# Side-chain swaps in a minibinder against a Lachnospiraceae metal-binding protein

The target is a metal-binding protein from Lachnospiraceae.

Target sequence: MQEEKILEAAENLGFTNYKIIDTQAIEYDGSFRGFCEMNYCGNYEKNYSCPPACGTFEELKEKADKFKKALVLQTITMVHDINDDSETRLIKKHHNQLTRALISELEEEIQEYLPAMAGPCQLCTPCAIREGKECVFPNKKASCLSAFCIQVNKLAEYCGFPYYCDGKVAFFSLLFFDRK

Starting binder sequence: MSEETRQRIKKAIRENADAIRENVANSLGMHPPGMMNSIARIVRRVGHKHGMTDAELKDFYRIMMDFVLAAKARGGIPEEDIIEELLEFADEN

Every structure and binding verdict here is a computed prediction, not a measurement.

## R62V

Q: After R62V, is the binder predicted to hold the target more or less avidly?

A: Less avidly, it seems. Arg62, in binder helix 3, rests against target Met38. Valine may be too short to replace it, but this candidate cannot be placed reliably on the target, so its contacts are unknown. The starting design remains the baseline.

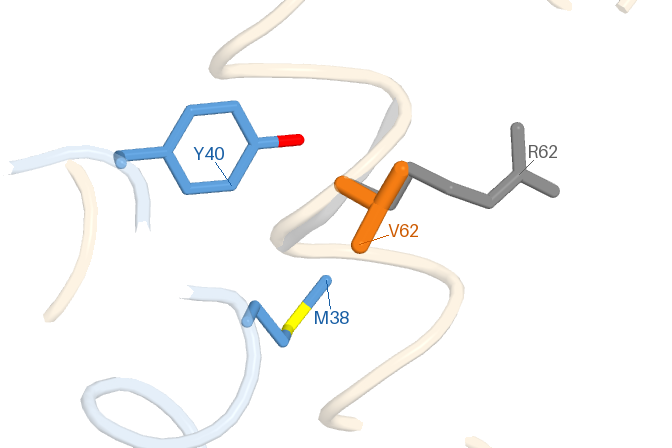
R62V overlaid on the earlier pose near target Met38 and Tyr40, with the old side chain gray, the new one orange and target residues blue. These views use one predicted model apiece and draw its polar contacts as dashes; the description keeps to bonds found in a majority of the models.

## D66W

Q: What verdict would you give D66W?

A: Strongly unfavourable; predicted binding falls sharply. Asp66, in binder helix 3, touches and hydrogen-bonds to target Tyr40. Tryptophan may be too bulky here, though its modelled complex is too uncertain to tell. The baseline stays.

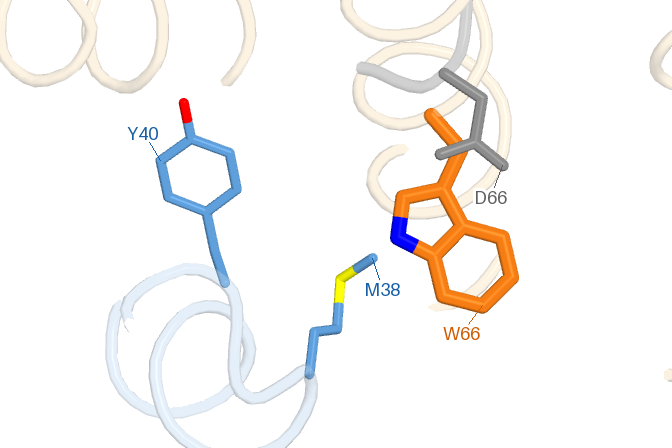
D66W with target Met38 and Tyr40.

## R44S

Q: If the baseline acquires R44S, which way would binding move?

A: Upward by a large margin, in the prediction. In binder helix 2, Arg44's salt bridge to target Asp29 gives way to a serine hydrogen bond. Binder Met30 and the backbone of binder Gly34 now reach target Tyr163, and binder Asn37 meets target Val152. The smaller residue plausibly lets the helix settle closer. This candidate becomes the baseline.

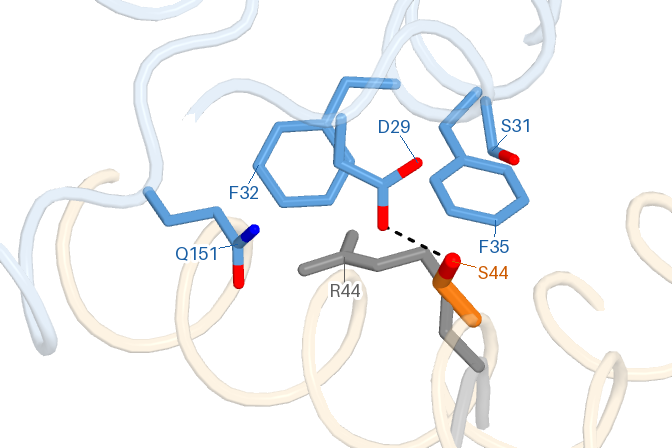
R44S with target Asp29, Ser31, Phe32, Phe35 and Gln151.

## R45D

Q: Might the R45D candidate be expected to bind more poorly?

A: No; predicted binding is similar. Arg45, in binder helix 2, has no lasting partner on the target. Aspartate forms a salt bridge with target Lys154, and binder His48 gains a hydrogen bond to target Asp29. The cost of stripping water from these groups may cancel the gain. The swap is set aside.

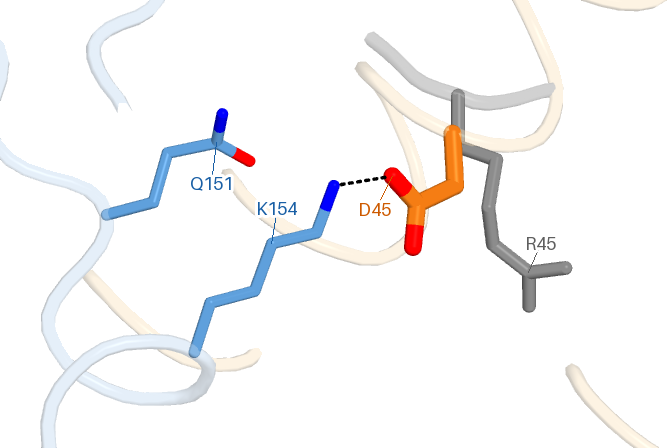
R45D with target Gln151 and Lys154.

## K58L

Q: Would replacing the baseline with the K58L candidate improve our hit?

A: No, it is a predicted setback. Lys58, in binder helix 3, lies against target Gly34 and Met38 and forms a salt bridge with Glu37. Leucine trades that bridge for contact with target Phe35, while binder Leu57 loses its own contact with that ring. Either loss could contribute. Lysine stays.

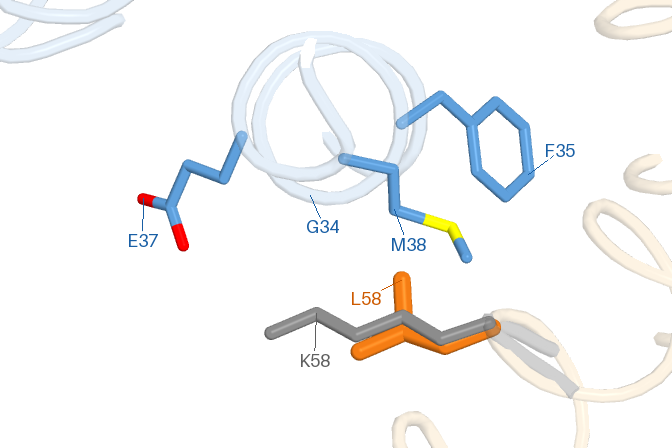
K58L with target Gly34, Phe35, Glu37 and Met38.

## N37Y

Q: With N37Y, does the binder engage the target more or less avidly?

A: Apparently neither; modelled binding looks unchanged. Asn37, in binder helix 2, touches target Val152. Tyrosine also reaches target Phe32, Gln151, Asn153 and Tyr163, with hydrogen bonds to Val152 and Asn153. However, binder Met30 and Gly34 lose their hold on target Tyr163, so gains and losses may balance. The baseline keeps asparagine.

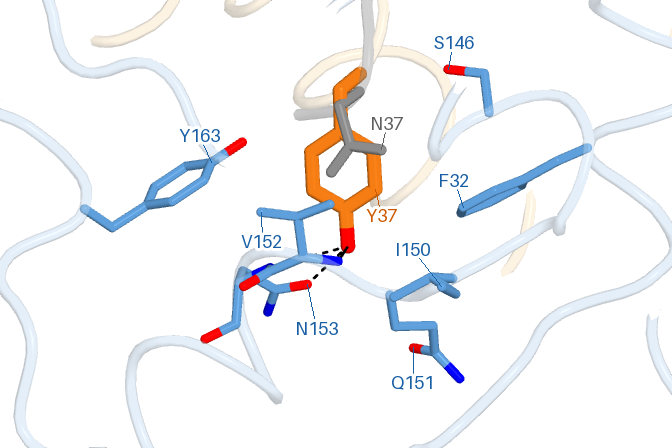
N37Y with target Phe32, Gln151, Val152, Asn153 and Tyr163.

## R41S

Q: How would you judge R41S for binding the target?

A: Favourable; predicted binding goes up. Arg41, in binder helix 2, leans on target Asn153, whereas serine hydrogen-bonds to it. Binder Asn26, Asn37 and Ser38 gain contacts with target Tyr164, Ser146 and Tyr163 respectively, although binder Gly34 loses its backbone bond to Tyr163. A short polar group seems to fit this polar patch better. This candidate becomes the baseline.

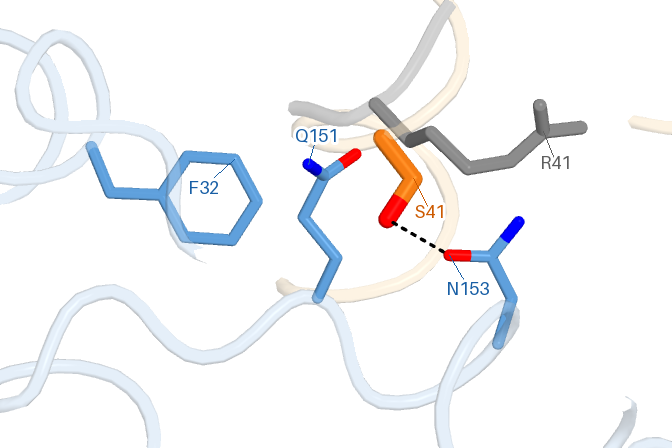
R41S with target Phe32, Gln151 and Asn153.

## P33D/R45D

Q: Suppose the baseline acquires P33D/R45D. Where would binding go?

A: Upward, by prediction. Neither original residue in binder helix 2 touches the target consistently. Asp33 forms a salt bridge with target Lys92. Asp45 pairs with target Lys154 and hydrogen-bonds to Gln151, despite the like charge of target Asp29 nearby. Binder His31 gains a hydrogen bond to target Thr88, while binder Ser44 now only touches Asp29.

Matching the target's lysines plausibly helps. R45D alone is neutral on an earlier baseline, which hints at P33D, but that swap is not tested alone. Both are carried forward.

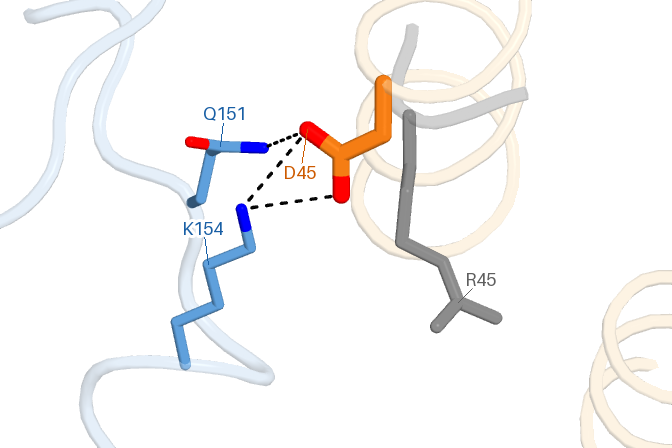
R45D with target Gln151 and Lys154.

## S44T

Q: Should we expect poorer binding from S44T?

A: No; computed binding is much the same. Binder Ser44 touches target Asp29, and threonine, with its extra methyl, also reaches Phe32 and Phe35. Binder Asp45 no longer sits close to Asp29, but binder His48 loses a hydrogen bond to target Ser31. Either small residue appears to fit, and serine stays.

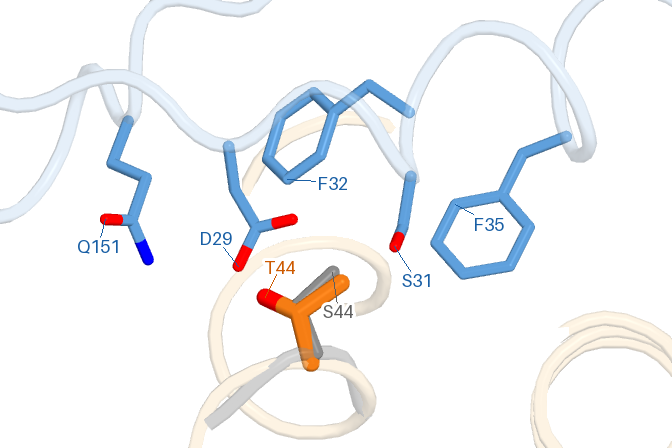
S44T with target Asp29, Ser31, Phe32 and Phe35.

## M65I

Q: Would adopting M65I improve our hit?

A: No, it is predicted to be a lateral change. In binder helix 3, methionine and isoleucine both lie against target Tyr40, and binder Asp66 adds contact with that ring. Either hydrophobic side chain seems adequate to cover it. The baseline keeps methionine.

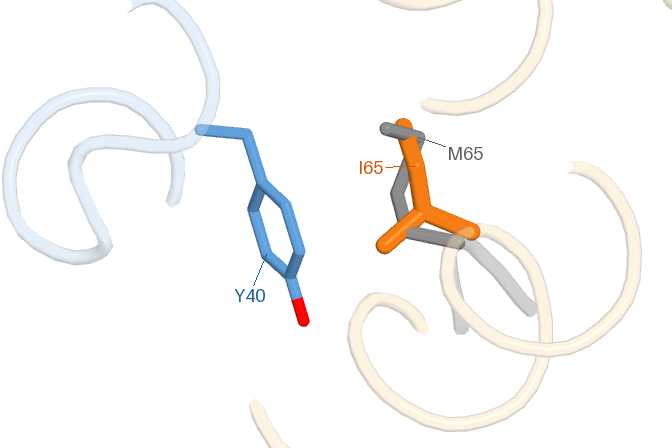
M65I with target Tyr40.

## H31Q/G34M

Q: After H31Q/G34M, is binding more or less avid?

A: Neither, according to the prediction. In the binder's loop, Gln31 keeps histidine's contacts with target Thr88, Val169 and Phe171, loses Ile82, and hydrogen-bonds to the Ala170 backbone instead of Thr88. In helix 2, binder Gly34's backbone bond to target Tyr163, present again in this baseline, gives way to methionine contacts with target Tyr163, Ala170 and Phe172. Binder Ser38 stops resting on Tyr163. The two swaps' effects cannot be separated, and neither is kept.

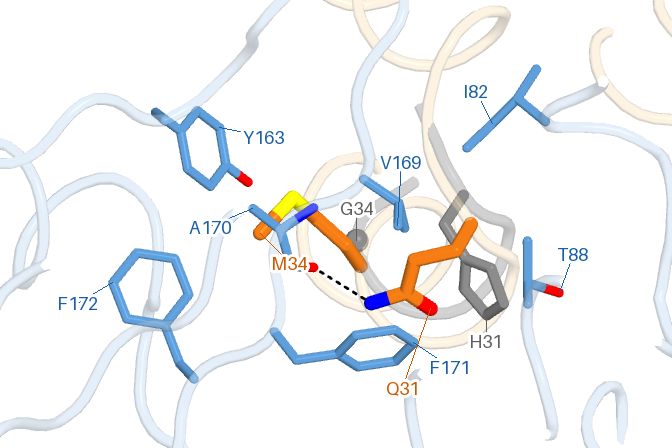
H31Q/G34M with target Ile82, Thr88, Tyr163 and Val169 through Phe172.

## D66T

Q: What is your verdict on D66T?

A: Neutral; predicted binding is flat. Binder Asp66 hydrogen-bonds to target Tyr40, which threonine only grazes. That bond therefore looks dispensable, making bulk the likelier problem with tryptophan. Aspartate stays.

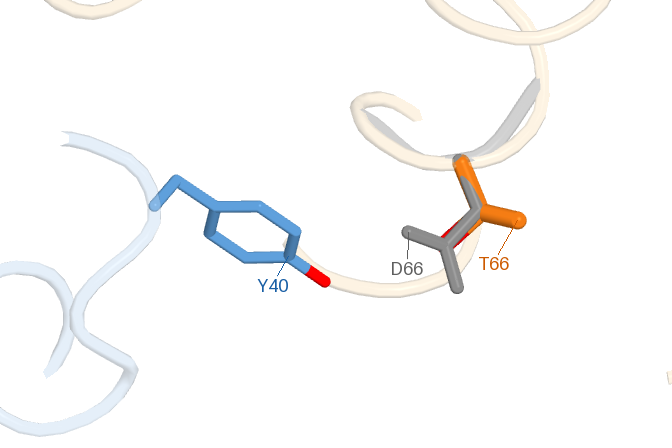
D66T with target Tyr40.

## K58L on the present baseline

Q: If this baseline acquires K58L, which way would binding move?

A: Probably nowhere; the prediction stays flat. Binder Leu58 again keeps target Gly34 and Met38, adds Phe35 and gives up the Glu37 salt bridge. This time binder Leu57 does not lose target Phe35, which may explain the milder result. The swap is not kept.

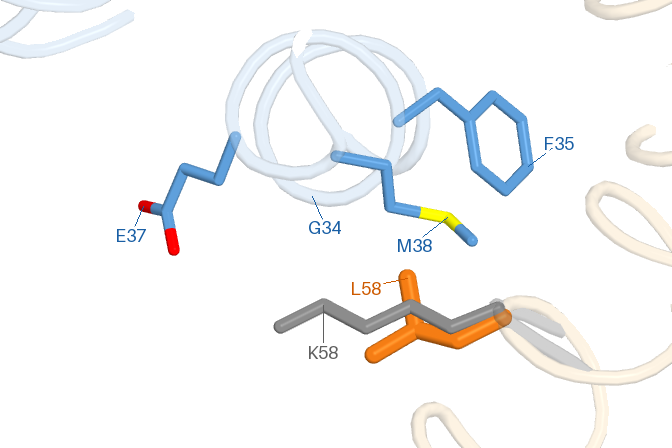
K58L with target Gly34, Phe35, Glu37 and Met38.

## N26H/A40G

Q: Might the N26H/A40G candidate bind more poorly?

A: No; similar binding is expected. In binder helix 1, histidine touches target Tyr164 as Asn26 does. In helix 2, removing Ala40's methyl leaves only glancing contact with target Phe32 and Phe35. Binder Asn37 now meets Phe32, perhaps compensating. The baseline is unchanged.

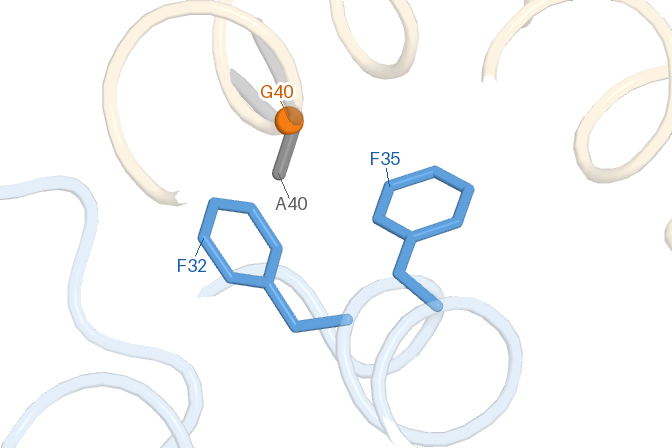
A40G with target Phe32 and Phe35.

## M36F

Q: Would moving to the M36F candidate improve our hit?

A: No, the predicted move is sideways. In binder helix 2, phenylalanine covers target Tyr40 and Cys41 just as Met36 does, suggesting room for either hydrophobic shape. Binder His31 loses its hydrogen bond to target Thr88 at no evident cost. Methionine stays.

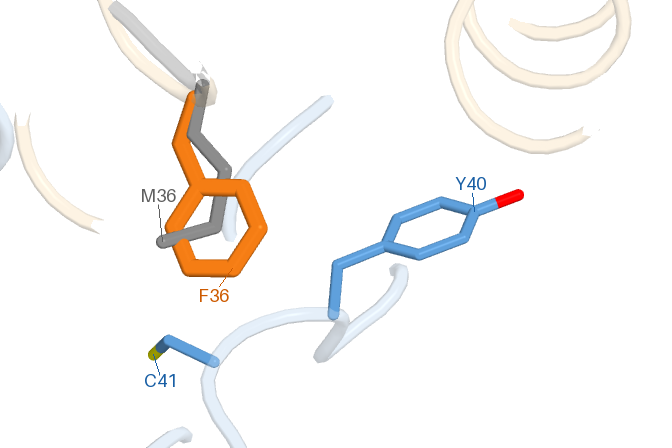
M36F with target Tyr40 and Cys41.

## D45N

Q: Does D45N make the binder more or less avid?

A: Apparently neither; computed binding holds steady. Binder Asn45 keeps the hydrogen bond to target Gln151 but sheds both the attraction to Lys154 and the repulsion from Asp29, which may offset each other. Binder Ser44 regains its hydrogen bond to target Asp29, while binder Ser41 no longer rests against Gln151. Aspartate stays.

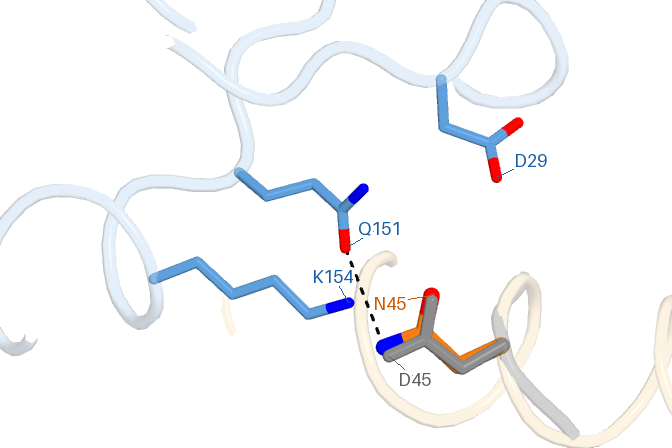
D45N with target Asp29, Gln151 and Lys154.

## What this target wants from a binder

The best design overall carries P33D/R41S/R44S/R45D and is predicted to bind far better than the start.

Final sequence: MSEETRQRIKKAIRENADAIRENVANSLGMHPDGMMNSIASIVSDVGHKHGMTDAELKDFYRIMMDFVLAAKARGGIPEEDIIEELLEFADEN

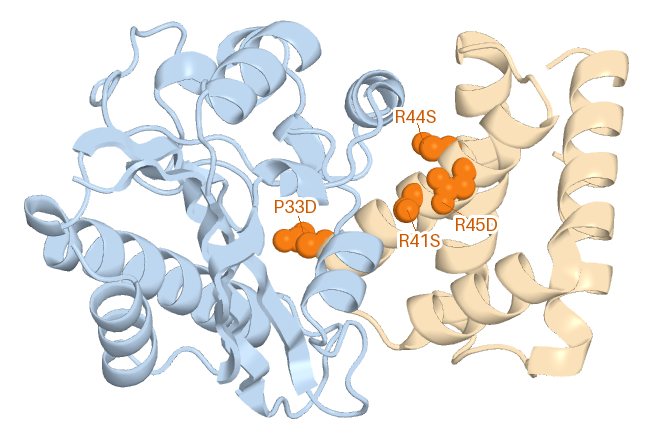
The whole final complex, with the target pale blue, the binder pale orange and the side chains changed by P33D/R41S/R44S/R45D as orange spheres.

The predictions favour small polar side chains at binder positions 41 and 44, where helix 2 faces target Gln151, Asn153 and Asp29. Serine outperforms arginine at both, and threonine also serves at 44. They also favour the aspartates at binder positions 33 and 45, taken together, opposite target Lys92 and Lys154, although asparagine does as well at 45.

Much of the remaining modelled interface is hydrophobic. Binder Met36, Tyr61, Met65 and Leu69 surround target Tyr40, while binder Ala40, Val43, Leu57 and Tyr61 cover target Phe35. In the binder's loop, Met30 meets target Tyr163 and Tyr164, and His31 meets target Val169 and Phe171. The alternative hydrophobic residues tried at 36 and 65 are tolerated without benefit.

The predictions argue against arginine at binder positions 41 and 44, valine in place of Arg62, and tryptophan at 66. Lysine is the safer choice at 58, where leucine is neutral or harmful depending on the baseline. Extra contacts from a larger side chain, as with N37Y, need not raise predicted binding when its neighbours lose theirs.